User: The target is a DUF503 domain-containing protein from a Latescibacteria bacterium.

Target sequence: MIVASLRVEILLPGCASLKQKRFVLASLKARLRNRFNVSVCENDFQDKWQRSELAVAAAATDMRGARTVSDQVLEFLEREPRIVLCGHERNFY

Starting minibinder sequence: EKKLSPDVREVLYQLIDEAKEQLDENKDNPKAVRFAKKLIAVAKFILKDGDHSDTSAFIDTVFYLTEKLMKEIPDEDSGGLKKLKKKLKKLVQ

Computed backbone of the complex, before any changes:
């Protein structure tokens, strides 16, 4: 069993309130959970309107599966128009 | 918390103007549109006088998005972005 771990830094440039940010993040987290077999949470910057760090974890049978799912998550986030993916840290356990 | 130099701010404004031009000229390429909009958003975020404790990471994101946009537009149209990227790199070294 391999666990893929992603820590992603994002900007939400269209957000003008914490309420708007929470709406966008709730939508994004739900879509991640529905599309991929992942756990996701907001790891930092809960007090910033236009910034967040998301933590995403996926269990896979092997390294190939762990790379595939984490690559798919990163591509999904890169395509999301409401955010800017500014960087990520990927680890395998 | 450091403030941006006037020269860096000027380059960021110029980069926004160039990215807007490429956005308009490349409306039929979804990747070019996506990278241009995100580049504009990050550059505007840096200029907005937010949390600058880690401004270098946001500057690195500007370099990344500029490179991605350059790859999606014709080589003959990328000269402005290339010049501004070089100028920014020189200023932050």
């Amino acid at each position: 069993m391999i666990v893929a771990s992603l820590r992603v830094e994002i900007l939400l440039p269209g957000c003008a309130s914490l309420k708007q940010k929470r709406f966008v993040l709730a939508s994004l987290k739900a879509r991640l959970r529905n599309r991929f077999n992942v756990s996701v949470c907001e790891n930092d910057f809960q007090d910033k309107w236009q910034r967040s760090e998301l933590a995403v974890a996926a269990a896979a049978t092997d390294m190939r599966g762990a790379r595939t799912v984490s690559d798919q998550v990163l591509e999904f986030l890169e395509r999301e128009p409401r955010i800017v993916l500014c960087g990520h840290e990927r680890n395998f356990y | 918390e450091k403030k941006l130099s006037p020269d860096v701010r000027e380059v960021l404004y110029q980069l926004i103007d160039e990215a807007k031009e490429q956005l308009d000229e490349n409306k039929d390429n979804p990747k070019a549109v996506r990278f241009a909009k995100k580049l504009i958003a990050v550059a505007k975020f840096i200029l907005k006088d937010g949390d600058h404790s880690d401004t270098s990471a946001f500057i690195d994101t500007v370099f990344y998005l500029t490179e991605k946009l350059m790859k999606e537009i014709p080589d003959e149209d990328s000269g402005g972005l290339k010049k501004l990227k070089k100028k920014l790199k020189k200023l932050v070294q």

Reply: Every structure here is computed, and each effect on binding reflects a model's judgment of the interface rather than a measurement.

User: The first candidate changes the binder's Lys38 to Arg and Thr61 to Leu. What happens?

Reply: Predicted binding is reduced. In the starting design, Lys38 on helix 2 hydrogen-bonds to the backbone of the target's Glu78, Glu80 and Ile83 and rests against Val84. Thr61 on helix 3 packs against the target's Cys86 and hydrogen-bonds to its backbone. The model cannot place the candidate confidently, and either mutation could be responsible. The start remains the working design.

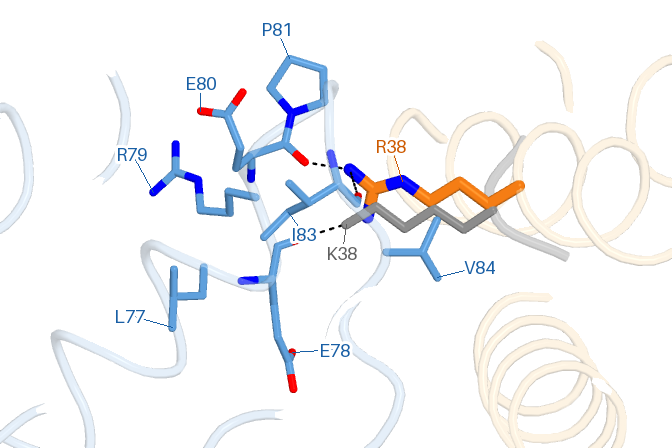
Binder Lys38 to Arg near the target's Glu78, Glu80 and Ile83, with the old side chain gray, the new one orange and target residues blue. The close-ups each come from a single predicted structure, whose polar contacts are dashed; a bond that most other predictions lack is treated as absent in the text.

User: What about Lys38 to Tyr with Phe58 to Leu?

Reply: This is a predicted loss, with no reliable placement on the target. Tyrosine lacks lysine's charged amino group, which suits backbone oxygens, while leucine shrinks a helix 3 side chain that lies against the target's Leu11. Neither mutation is kept.

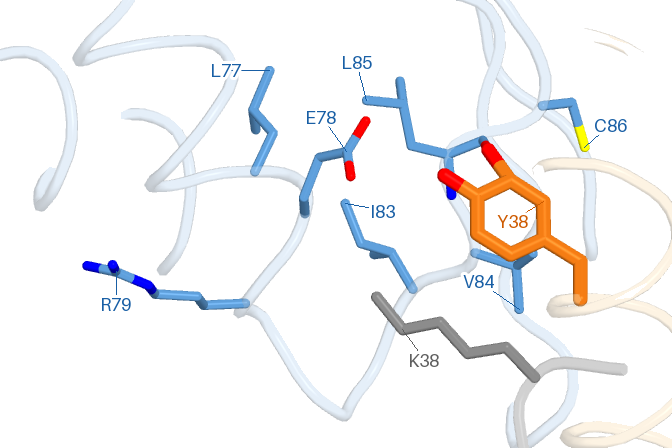
Lys38 to Tyr, shown with the target's Glu78, Ile83 and Val84.

User: And Lys38 to Leu with Phe58 to Trp?

Reply: The candidate is less likely to bind, by the model, and its docking is uncertain. Leucine's side chain cannot form the hydrogen bonds of Lys38, and tryptophan needs more room beside the target's Leu11. Their effects cannot be separated, and the working design stands.

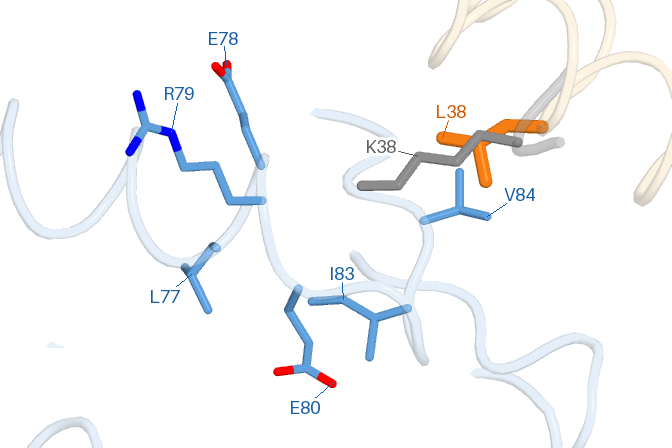
Lys38 to Leu beside the target's Glu78, Glu80 and Ile83.

User: Suppose the binder takes Ala41 to Lys and Phe58 to Lys.

Reply: Predicted binding falls. Ala41 on helix 2 sits against the target's Pro13, and Phe58 against its Leu11. Both of these nonpolar contacts are handed to long, charged side chains, which may be too much together, but no dependable complex emerges to show it. The pair is dropped.

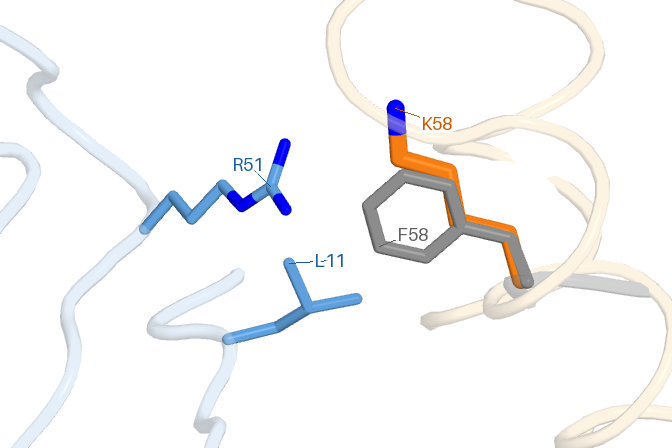
Phe58 to Lys overlaid on the earlier design's pose, near the target's Leu11 and Arg51.

User: How does Lys38 to His with Phe45 to Met fare?

Reply: It gives a predicted loss and is set aside. Histidine is shorter than lysine and mostly neutral, so it may not reach the same backbone oxygens. Methionine replaces a helix 2 ring that packs against the target's Leu11. With the binder's position unresolved, both explanations are tentative.

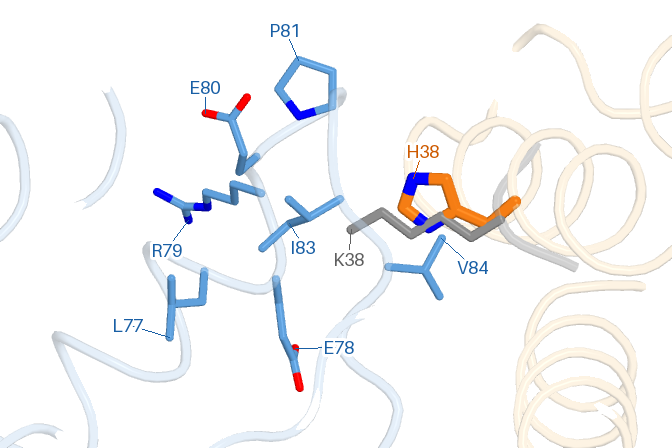
Lys38 to His, with the target's Glu78, Glu80 and Ile83 nearby.

User: What does Arg34 to Trp do alone?

Reply: Predicted binding is reduced. Arg34 on helix 2 lies against the target's Arg79, so removing one of these like charges might seem helpful. Yet the model finds no convincing arrangement with tryptophan. A flexible, polar side chain may suit this charged surface better than a rigid ring, and Arg34 stays.

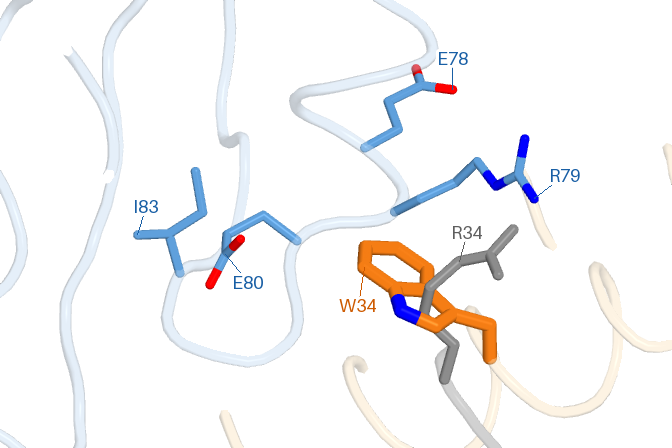
Arg34 to Trp next to the target's Glu78 and Arg79.

User: What if Arg34 to Ala comes with Lys38 to Glu?

Reply: The model rates this pair less likely to bind and cannot settle where it sits. Alanine removes the like charge near the target's Arg79, but also the packing. Glutamate brings a negative charge to backbone oxygens that probably repel it. Both are discarded.

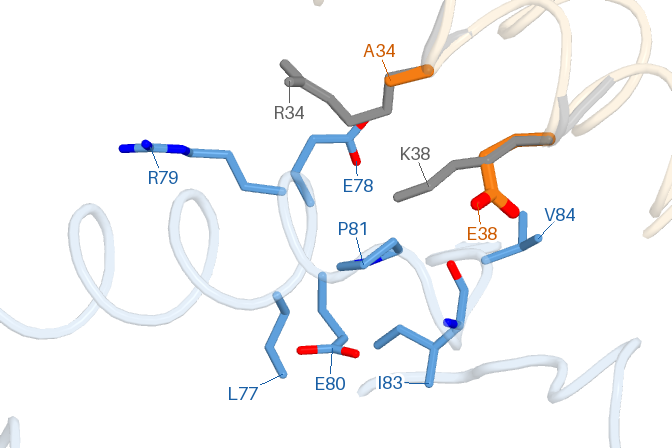
Lys38 to Glu and Arg34 to Ala overlaid on the earlier design's pose, near the target's Glu78, Arg79 and Glu80.

User: And Lys38 to Glu with Val42 to Pro?

Reply: The result is a predicted loss, without a trustworthy pose. Val42 packs against the target's Leu11 and Val84. Proline lacks the backbone hydrogen that a helix needs, so it could distort helix 2 on top of the charge reversal at position 38. The working design is unchanged.

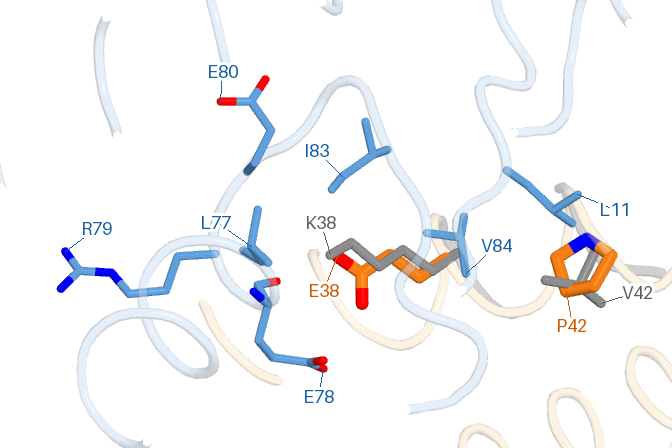
Lys38 to Glu and Val42 to Pro overlaid on the earlier design's pose, with the target's Leu11, Glu78 and Val84.

User: How about Lys38 to Ser with Asp51 to Leu?

Reply: Predicted binding drops, and the placement is doubtful. Serine is probably too short to stand in for Lys38. The binder's Asp51, in a loop, only grazes the target's Lys48 and Arg51, though leucine removes a charge that complements them. Neither carries forward. Lys38 looks important, but each replacement so far has come with another mutation.

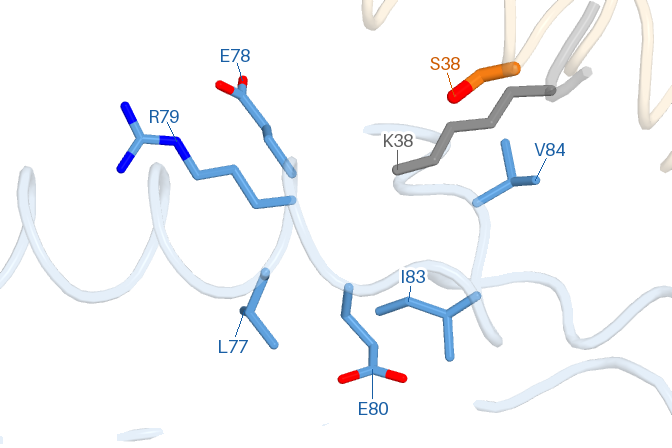
Lys38 to Ser near the target's Glu78, Glu80 and Ile83.

User: What comes of Thr61 to Met by itself?

Reply: It is less likely to bind, by the model, which offers no firm docking. Methionine gives up the hydroxyl that bonds to the backbone of the target's Cys86, and it is longer. Either the missing bond or crowding could explain this, and the mutation is rejected.

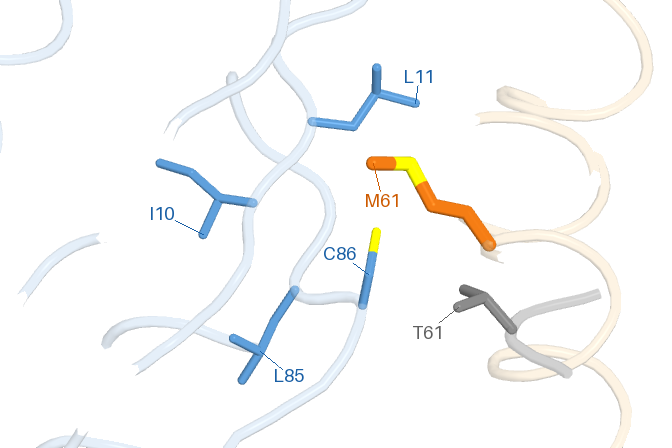
Thr61 to Met beside the target's Leu11, Leu85 and Cys86.

User: And Phe58 to Arg by itself?

Reply: On this working design it is a predicted loss, so it is not kept. The binder loses the ring that lies against the target's Leu11 and no longer takes a well-defined position. In this setting, arginine apparently does not make up for that packing.

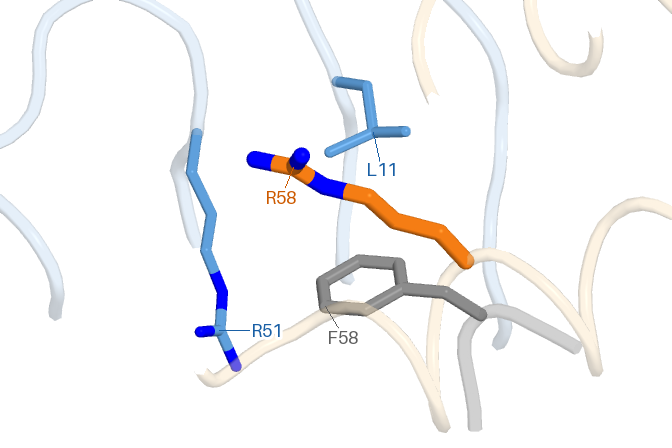
Phe58 to Arg, shown with the target's Leu11 and Arg51.

User: What happens with Asp60 to Arg and Thr61 to Ala?

Reply: Predicted binding is improved, and this becomes the working design. Asp60 on helix 3 has no stable contact, whereas Arg60 forms a salt bridge with the target's Glu9, despite the target's Arg51 nearby. Ala61 still packs against the target's Cys86 without the hydrogen bond, which suggests methionine's problem is size.

Elsewhere, the binder's Lys31 and Asp54 gain salt bridges with the target's Glu75 and Lys48, respectively, and the binder's Ala57 meets the target's Arg51. Neither mutation can take sole credit.

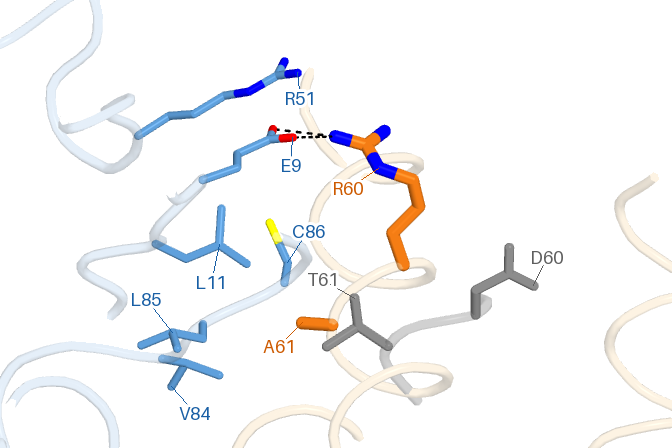
Thr61 to Ala and Asp60 to Arg, with the target's Glu9, Arg51 and Cys86.

User: From there, what does Ala61 to Phe do?

Reply: It causes a large predicted loss, and the model can no longer seat the binder reliably. Alanine's methyl group lies directly against the target's Cys86, in a space that probably cannot hold a ring. Ala61 stays.

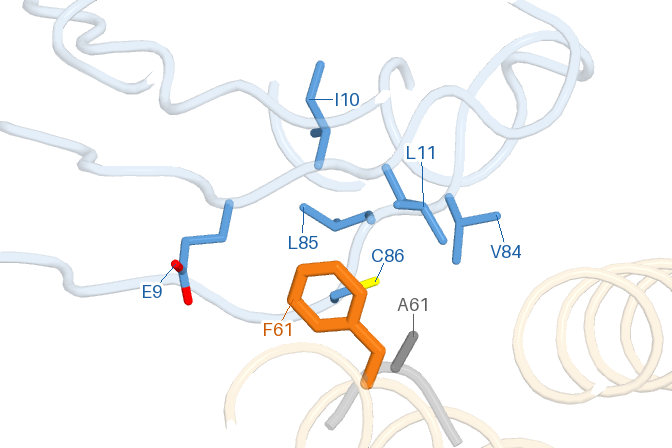
Ala61 to Phe among the target's Leu11, Val84 and Cys86.

User: What about Ala41 to Thr?

Reply: This is a predicted gain, and it joins the working design. Ala41 by now has no consistent contact, while threonine just brushes the target's Pro13. A little more bulk may fill the edge of the interface, though such a light touch hardly explains the result.

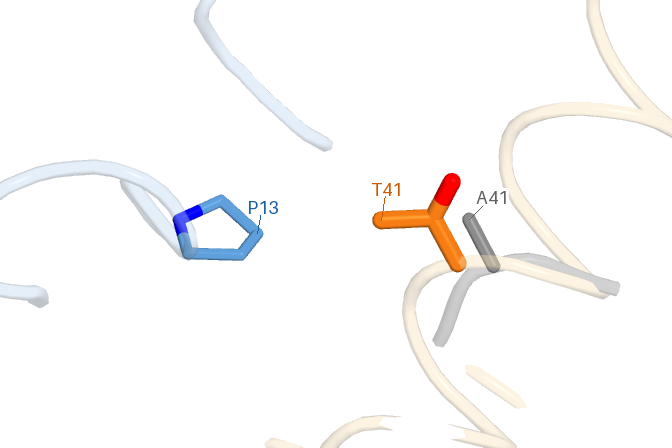
Ala41 to Thr beside the target's Pro13.

User: How do Gln22 to Leu and Phe35 to His fare together?

Reply: The candidate is more likely to bind, by the model, and both mutations carry forward. Position 22 on helix 1 has no lasting contact with the target before or after. Phe35 on helix 2 packs against the target's Glu78, a contact that histidine does not hold steadily in this prediction. The contacts do not account for the gain.

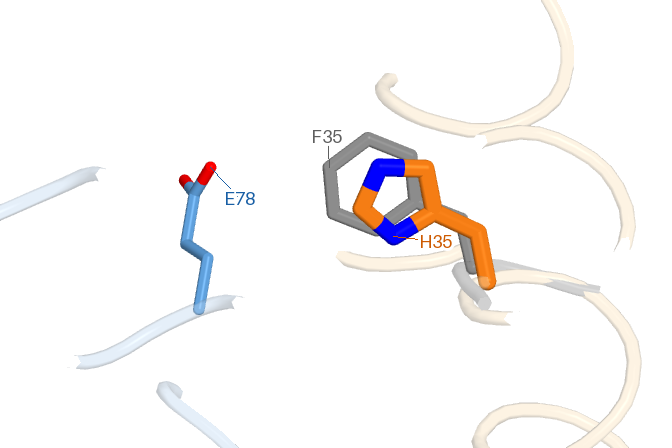
Phe35 to His near the target's Glu78.

User: What about Phe58 to Arg together with Leu65 to Gln?

Reply: Predicted binding is greatly improved, making this the working design. Phe58 packs against the target's Leu11 and Pro13; arginine keeps the Leu11 contact and hydrogen-bonds to the target's Gln50. On helix 3, Gln65 retains leucine's packing against the target's Val84 and adds a hydrogen bond to the backbone of its Leu85. Both seem to pack with their carbon stems while bonding through their polar tips.

The binder's Phe45 also gains contact with the target's Pro13, and its Tyr64 bonds to the target's His88, while Lys38 loses its bond to the target's Glu78. Since Arg58 alone is a predicted loss in the starting design, its effect may depend on Gln65 or the intervening mutations.

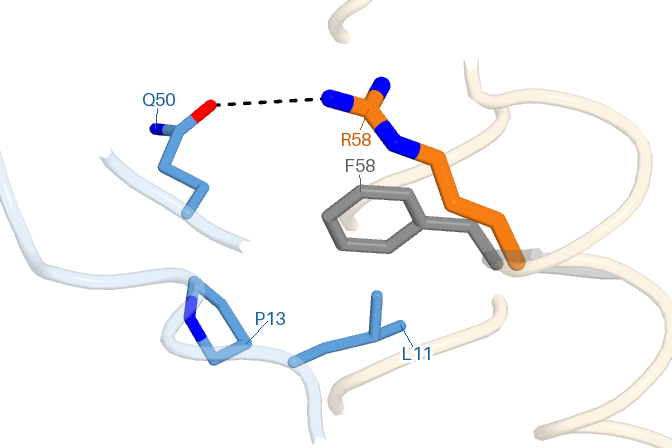
Phe58 to Arg with the target's Leu11, Pro13 and Gln50.

User: What is the effect of Asp54 to Lys?

Reply: It is a predicted loss. The binder's Asp54, in a loop, packs against and forms salt bridges with the target's Lys48 and Arg51. Lysine keeps no steady contact, probably because like charges repel. The hydrogen bonds from the binder's Ser53 and Arg58 to the target's Lys48 and Gln50 also disappear. Although Lys38 regains its bond to the target's Glu78, Asp54 is retained.

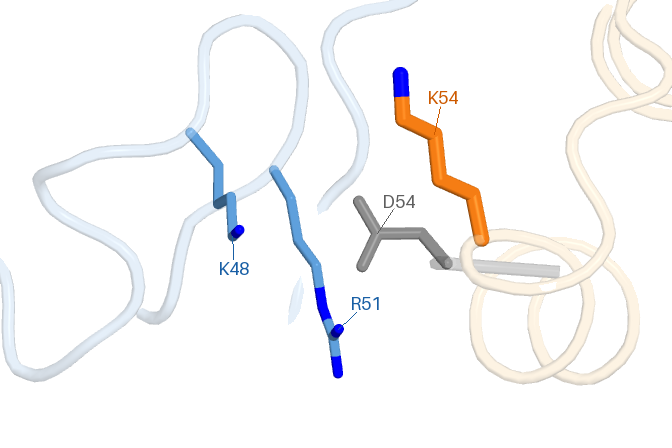
Asp54 to Lys near the target's Lys48 and Arg51.

User: And Ala61 to Glu?

Reply: Predicted binding is sharply reduced, with no credible pose, so alanine remains. Glutamate adds bulk against the target's Cys86 and may bury a charge near its Glu9. As with methionine and phenylalanine, a lack of room is a plausible cause.

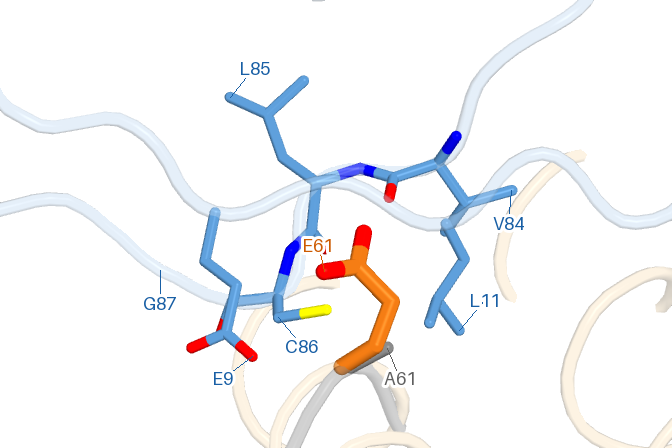
Ala61 to Glu overlaid on the earlier design's pose, near the target's Glu9, Leu11 and Cys86.

User: What does Pro6 to Gly do?

Reply: Predicted binding is essentially unchanged. Neither residue at this helix 1 position makes a steady contact with the target. The binder's Lys38 recovers its bond to the backbone of the target's Glu78, with no evident benefit, and the working design keeps Pro6.

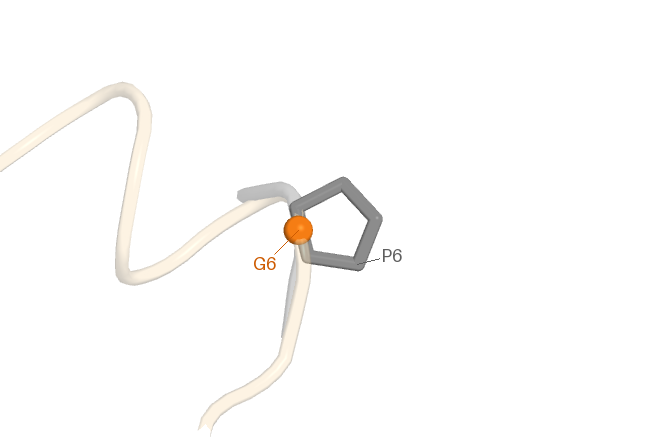
Pro6 to Gly, with no target residue close enough to be drawn.

User: Which design is best overall?

Reply: It is the working design, carrying Gln22 to Leu, Phe35 to His, Ala41 to Thr, Phe58 to Arg, Asp60 to Arg, Thr61 to Ala and Leu65 to Gln. The model places it confidently and rates it far more likely to bind than the start.

Final sequence: EKKLSPDVREVLYQLIDEAKELLDENKDNPKAVRHAKKLITVAKFILKDGDHSDTSARIRAVFYQTEKLMKEIPDEDSGGLKKLKKKLKKLVQ

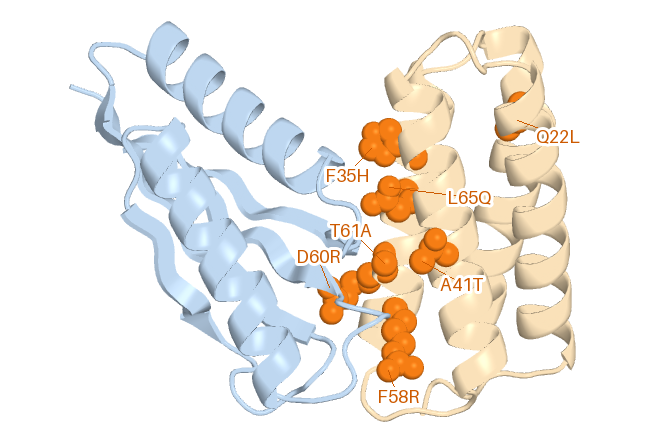
The whole final complex, with the target pale blue, the binder pale orange and side chains that differ from the start as orange spheres.

User: What does this target want from a binder?

Reply: On helix 2, the predictions favor Lys38 reaching the backbone of the target's Glu80 and Ile83, with nonpolar Val42 against the target's Val84 and Phe45 against its Pro13. Arg34 pairs with the target's Glu75 in the final complex, and His35 there rests on its Glu78.

On helix 3, they favor a small residue at position 61 against the target's Cys86, surrounded by side chains that both pack and hydrogen-bond: Arg58 at the target's Leu11 and Gln50, Tyr64 along its Leu85 to His88, and Gln65 at its Val84 and Leu85. They also favor complementary charges, with the binder's Arg60 facing the target's Glu9 and the binder's Asp54 facing the target's Lys48 and Arg51.

They disfavor bulk at binder position 61, a positive charge at 54 and tryptophan at 34. Replacing Lys38 also looks risky, though that evidence comes only from paired mutations.